# Designing a nanobody against RecX

A histidine flanked by two lysines sits in a strongly basic loop of our target, the bacterial regulatory protein RecX. That loop and the helices nearby form the site considered here.

Target sequence: MLHWIKKRTTLKSYARQLPLFLKKRYGKHKRYSAEEIKTSIQKAGFDNSFIEYAYAIFMSRTEFGGLKQKNQDIEDYDTLRKKIAKSFFSGNTSFTIHDVLESAFIPKK

The starting binder is a nanobody (VHH), which the calculation cannot place on RecX with confidence.

Starting sequence: QVQLVESGGALVQPGGSLRLSCAASGFTLGDGTMRWYRQAPGKEREWVAGMELDDGYTSYEDSVKGRFTISRDDARNTVYLQMNSLKPEDTAVYYCNVILDGSYWGQGTQVTVSS

A model of the two together, with the target as the first chain:
């Protein structure tokens, strides 16, 4: 129950806030590396407990495949993206980095 | 095996130009993401420029926009960084990087901008 709340809060931050950090630090791209994603999560202070979802949002299928080959405990790319799409993109599993950036914002106050 | 070899680093005067090369082997420039990074003494490695290999989309860090241009030559399997109007703050080791099934790095090439 606490794990579910933490997961949903974290995934929302990956979908709504992390994209603007990635764009600011690395420029606008169709994909980001695992290192870029991990560094942005660390530097921005996001929770890293669900980082495979950030990888599924921001990496290409090919790059994720290489990551999964080295760490086979990770769920497959399509399963992770389906879960993200259900929660944040109205079930559209074909969402792009452009779509993610269009829906993202950083709360500033 | 994927390999990247940078070249073209040199000592130049402020206002000068250099072209860096990143020769790739073990894969063809067709899908993936090429990046240039730089690291000055005592600083973190920072992103400079990037290119999506499938459609040629490019982007640049703000301090180099208008001065640096990333390009490629598919026949030579090589990516370039043309650096114009060089400043002392551009002094760094420049690395190329490719994102494929993982992240692969070259050894770096030294650029020094000094009077």

Every structure and outcome here is computed, and none comes from a binding experiment. Numbering is sequential along each chain and follows no antibody scheme. Each candidate adds a binder mutation to the incumbent, the best design so far, and is compared with it.

## 1. p.Leu53Phe

The calculation favors p.Leu53Phe, in CDR2, and this candidate becomes the incumbent. The nanobody now has a credible pose, yet Phe53 makes no consistent contact with RecX. The aromatic ring may act indirectly, perhaps by shaping its own loop.

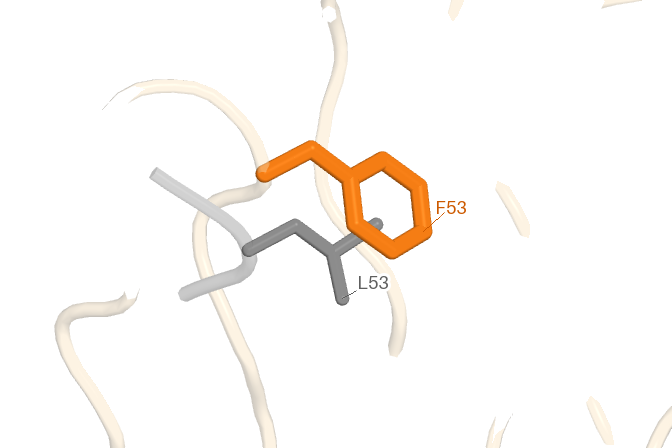
Close-up of p.Leu53Phe, with no target residue near enough to draw; in these views the old side chain is gray, the new one orange and target residues blue. In every panel, a dashed line is a polar contact in that particular model; the discussion ignores those that don't recur across predictions.

## 2. p.Arg35Gln

With p.Arg35Gln, in CDR1, predicted binding is far weaker. In the incumbent, Arg35 lies against target His29, hydrogen-bonds to the backbone of target Arg31 and forms a salt bridge with target Glu36. Glutamine is shorter and neutral, so it cannot supply that ion pair, and the pose becomes uncertain.

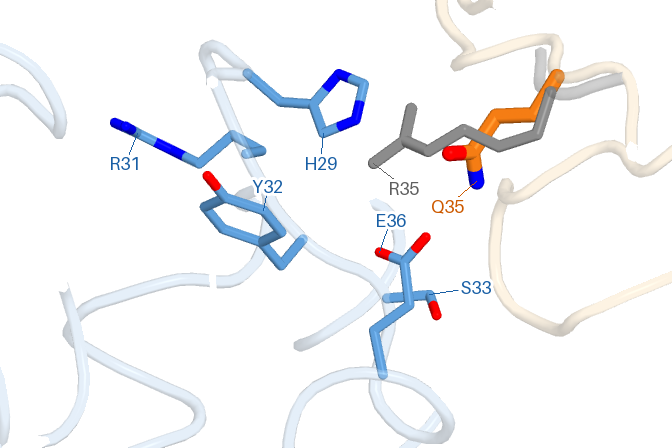
p.Arg35Gln laid onto the earlier pose, with target His29, Arg31 and Glu36.

## 3. p.Gly56Ser

The CDR2 mutation p.Gly56Ser leaves the prediction about level, so the incumbent stays. Neither residue keeps hold of RecX. Elsewhere, binder Tyr57 gains packing against target Lys28, while binder Trp47 loses its contact with target His29, and binder Ile99 and Leu100 lose theirs with target Glu63. Contacts can shift without changing the outcome.

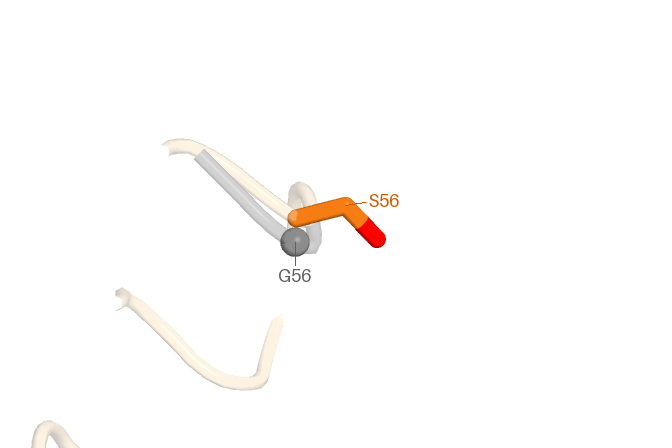
p.Gly56Ser, with the old binder laid onto the new pose and no target residue near enough to draw.

## 4. p.Ser59His

p.Ser59His comes out far behind in the prediction. Ser59, in CDR2, hydrogen-bonds to target His29, whereas the histidine candidate has no reliable placement. An imidazole ring may be too bulky this close to the target loop.

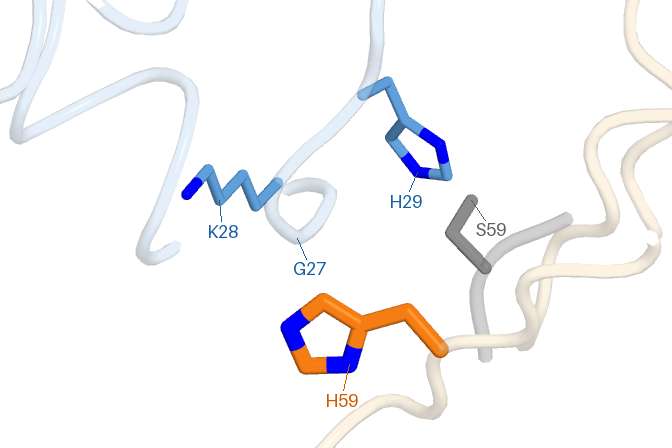
p.Ser59His beside target Gly27, Lys28 and His29.

## 5. p.Arg35His

The p.Arg35His candidate is expected to be a much weaker binder. Histidine, short and mostly neutral, is a poor substitute for an arginine that engages target His29, Arg31 and Glu36 together. As with glutamine, no dependable pose remains, suggesting that reach and positive charge matter here.

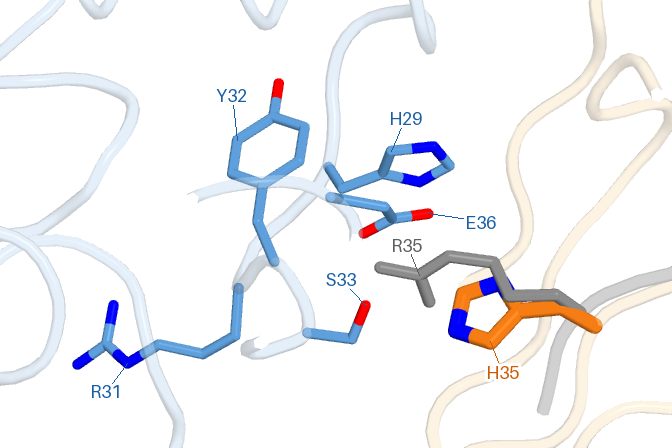
p.Arg35His laid onto the earlier pose, with target His29, Arg31 and Glu36.

## 6. p.Gly102Trp

In CDR3, p.Gly102Trp is heavily disfavored by the calculation. Gly102 only grazes target Glu63, so there is little direct contact to lose, yet confidence in the pose collapses. A large, rigid indole may crowd the interface or distort the loop.

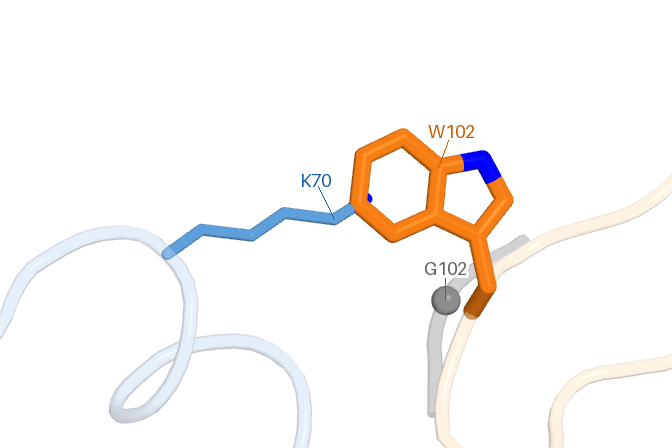
p.Gly102Trp laid onto the earlier pose, with target Lys70.

## 7. p.Asp31Glu

Predicted binding is stronger with p.Asp31Glu, which joins Phe53 in the new incumbent. Neither acid at this CDR1 position contacts RecX consistently. The gains appear elsewhere, as binder Ser103 and Trp105 both form hydrogen bonds to target Glu35. The contacts do not show how one extra methylene brings this about.

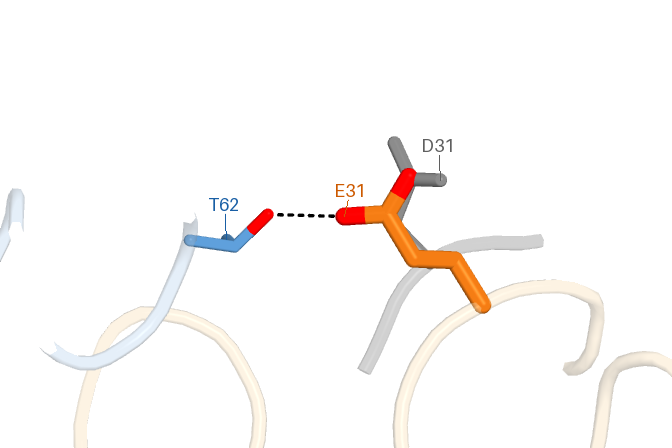
p.Asp31Glu with target Thr62.

## 8. p.Ser59Asn

p.Ser59Asn makes little difference to the prediction and is not carried forward. The serine's hydrogen bond to target His29 gives way to light contact with target Gly27, Lys28 and His29. That particular bond thus seems dispensable when a compact polar side chain fills the position.

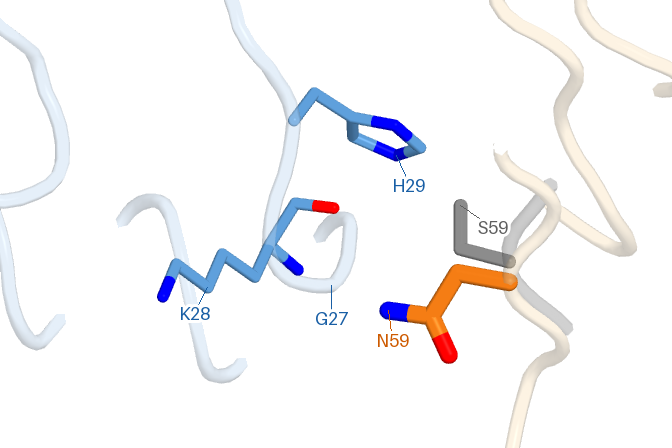
p.Ser59Asn beside target Gly27, Lys28 and His29.

## 9. p.Leu100Lys

For p.Leu100Lys, in CDR3, predicted binding is much weaker. Leu100 makes a backbone-to-backbone hydrogen bond with target Glu63, and the lysine candidate has no trustworthy pose. Lysine offers the same backbone groups, so the hydrophobic leucine side chain may be what holds them in position.

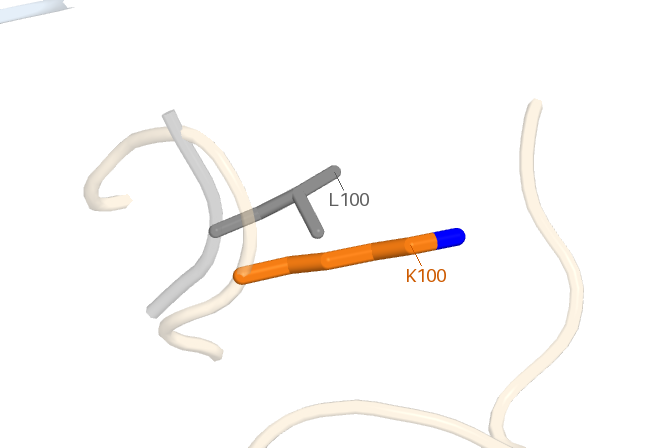
p.Leu100Lys, with no target residue near enough to draw.

## 10. p.Asp101Thr

The calculation disfavors p.Asp101Thr, also in CDR3. Both side chains merely brush target Thr62, Glu63, Gly66 and Leu67, so the contacts leave the result unexplained. Losing a negative charge near a basic protein is one possible cause.

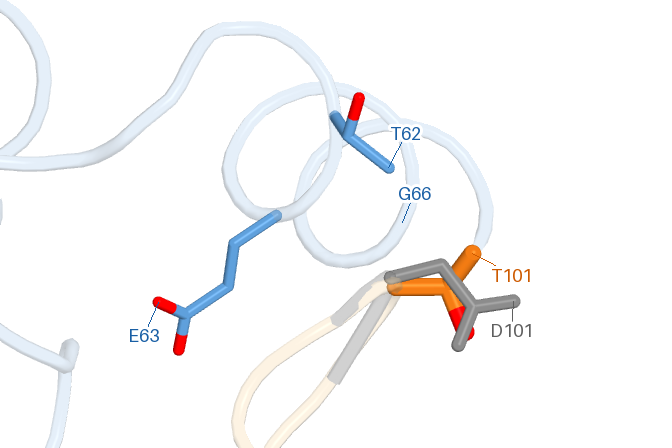
p.Asp101Thr beside target Thr62, Glu63 and Gly66.

## 11. p.Ser59Gly

With p.Ser59Gly, the nanobody is expected to be a far weaker binder. The hydroxyl that bonds to target His29 is gone, and the placement turns unreliable. Taken with histidine and asparagine, this suggests that the position needs a side chain, but a small polar one.

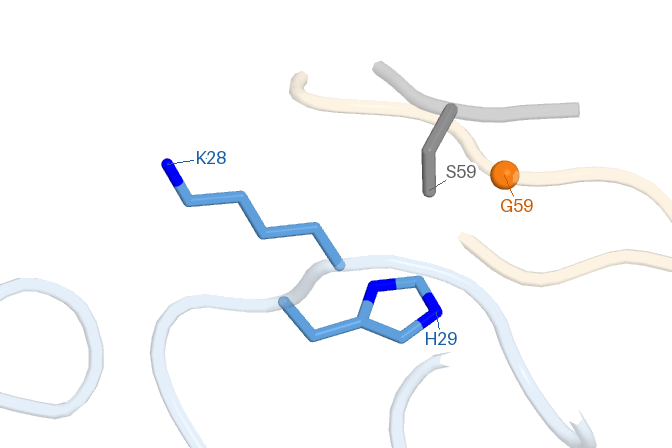
p.Ser59Gly beside target Lys28 and His29.

## 12. p.Asp101Arg

p.Asp101Arg comes out behind in the prediction. Arginine rests against target Thr62, replacing the aspartate's glancing contacts, but closer packing brings no net benefit. Threonine and arginine both remove the carboxylate, which may contribute through longer-range electrostatics or loop shape.

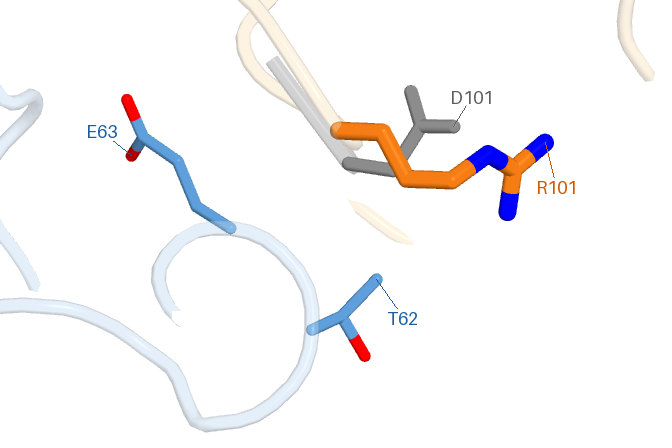
p.Asp101Arg beside target Thr62 and Glu63.

## 13. p.Gly50Ala

Predicted binding is weaker for p.Gly50Ala, in CDR2. Glycine and alanine each make only marginal contact with target His29, so no lost interaction accounts for this. Even a methyl group may be too much beside the histidine.

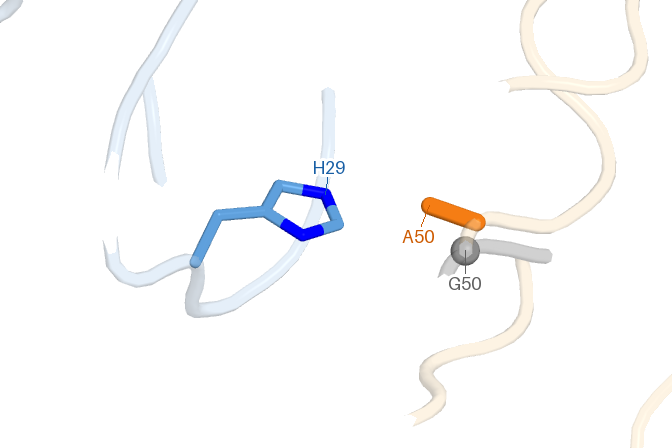
p.Gly50Ala beside target His29.

## 14. p.Gly32Asp

The CDR1 mutation p.Gly32Asp is disfavored by the calculation. Gly32 has no lasting target contact, and aspartate only skims target Arg31, forming no salt bridge. Binder Tyr57 gains packing on target Lys28, but binder Tyr37 loses its packing with target Tyr26, and binder Trp105 its hydrogen bond to target Glu35. Those losses plausibly outweigh the gain.

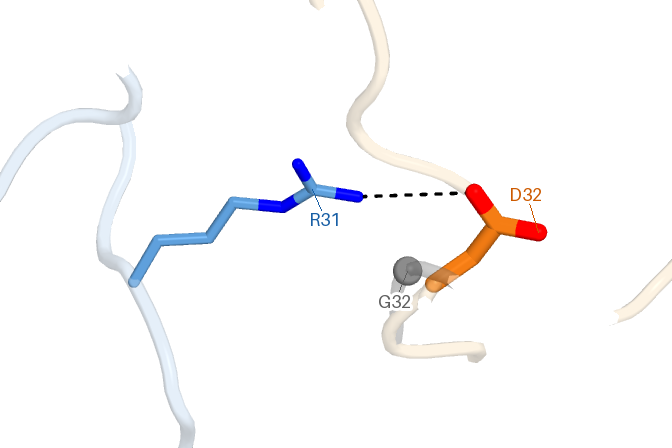
p.Gly32Asp, with the old binder laid onto the new pose and target Arg31 drawn.

## 15. p.Thr33Tyr

p.Thr33Tyr, in CDR1, comes out far ahead in the prediction and is carried forward with Glu31 and Phe53. Like threonine, tyrosine lies against target Arg31, but it also hydrogen-bonds to the backbone of target Ser33. The backbone of binder Gly32 gains a hydrogen bond to target Arg31 too. A broad aromatic face suits arginine, and tyrosine's greater reach probably permits the added bond to Ser33.

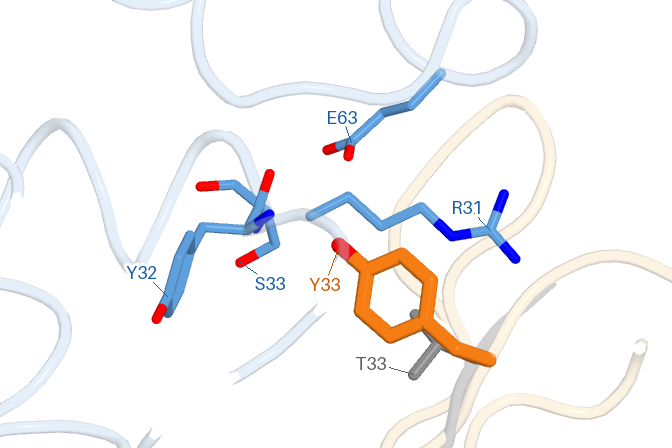
p.Thr33Tyr with target Arg31, Tyr32, Ser33 and Glu63.

## 16. p.Glu52Asp

Predicted binding is essentially unchanged by p.Glu52Asp, in CDR2, and the incumbent keeps its glutamate. Either acid packs against target Lys30 and forms a salt bridge with target Arg31. Binder Asp54 gains a bridge to that arginine, without evident benefit. Charge appears to matter more than length here.

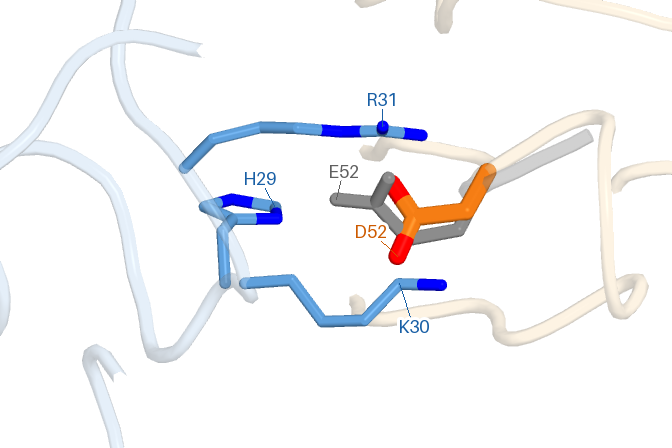
p.Glu52Asp beside target His29, Lys30 and Arg31.

## 17. p.Gly102Lys

The calculation neither favors nor disfavors p.Gly102Lys, so the incumbent stands. Where glycine grazes target Glu63, lysine brings its positive charge close to target Lys70. A flexible chain may ease that repulsion and find room that tryptophan cannot, although tryptophan is tested on an earlier incumbent.

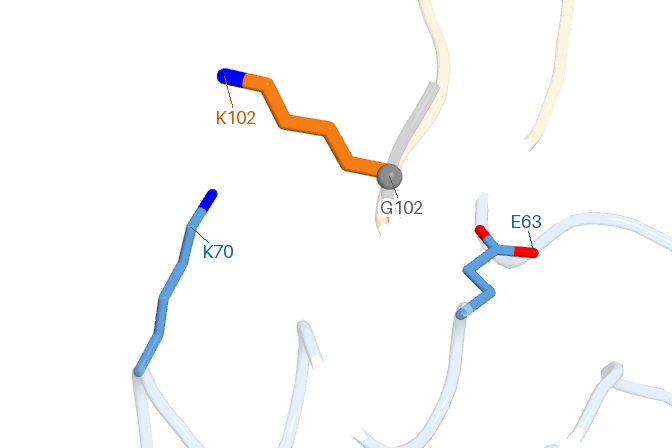
p.Gly102Lys with target Glu63 and Lys70.

## What RecX wants from a binder

The best design is candidate 15, which carries p.Asp31Glu/p.Thr33Tyr/p.Leu53Phe. Its interface is modelled with confidence, and its predicted binding is far stronger than that of the starting nanobody.

Final sequence: QVQLVESGGALVQPGGSLRLSCAASGFTLGEGYMRWYRQAPGKEREWVAGMEFDDGYTSYEDSVKGRFTISRDDARNTVYLQMNSLKPEDTAVYYCNVILDGSYWGQGTQVTVSS

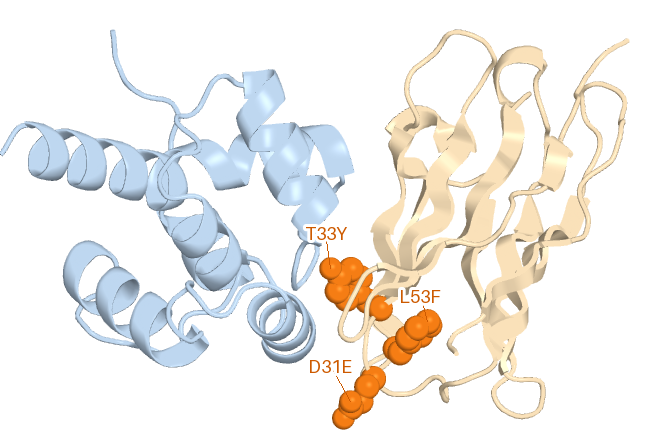
The final complex, with the target pale blue, the binder pale orange and side chains that differ from the start as orange spheres.

At the center, the predictions favor arginine at binder position 35, linking target His29, Arg31 and Glu36. Beside it they favor Tyr33, which packs on target Arg31 and bonds to the target Ser33 backbone. Acidic CDR2 residues complement the basic loop: binder Glu52, or aspartate in its place, pairs with target Arg31, and binder Asp54 and Asp55 pair with target Lys30. Binder Tyr57 bonds to the target Lys28 backbone.

The framework also contributes in the model, though these positions are not varied. Its Tyr37 and Trp47 pack against target Tyr26, its Glu44 pairs with target Arg25 and Lys43, and its Trp105 joins CDR3 Ser103 in bonding to target Glu35. Also in CDR3, Ile99 and the Leu100 backbone engage target Glu63.

Among supporting binder positions, the predictions favor glycine at 32 and 50, a small polar residue at 59, leucine at 100 and aspartate at 101. They also favor Glu31 and Phe53, although neither holds the target directly. They argue against shorter, neutral replacements for Arg35, histidine or glycine at 59, lysine at 100 and tryptophan at 102.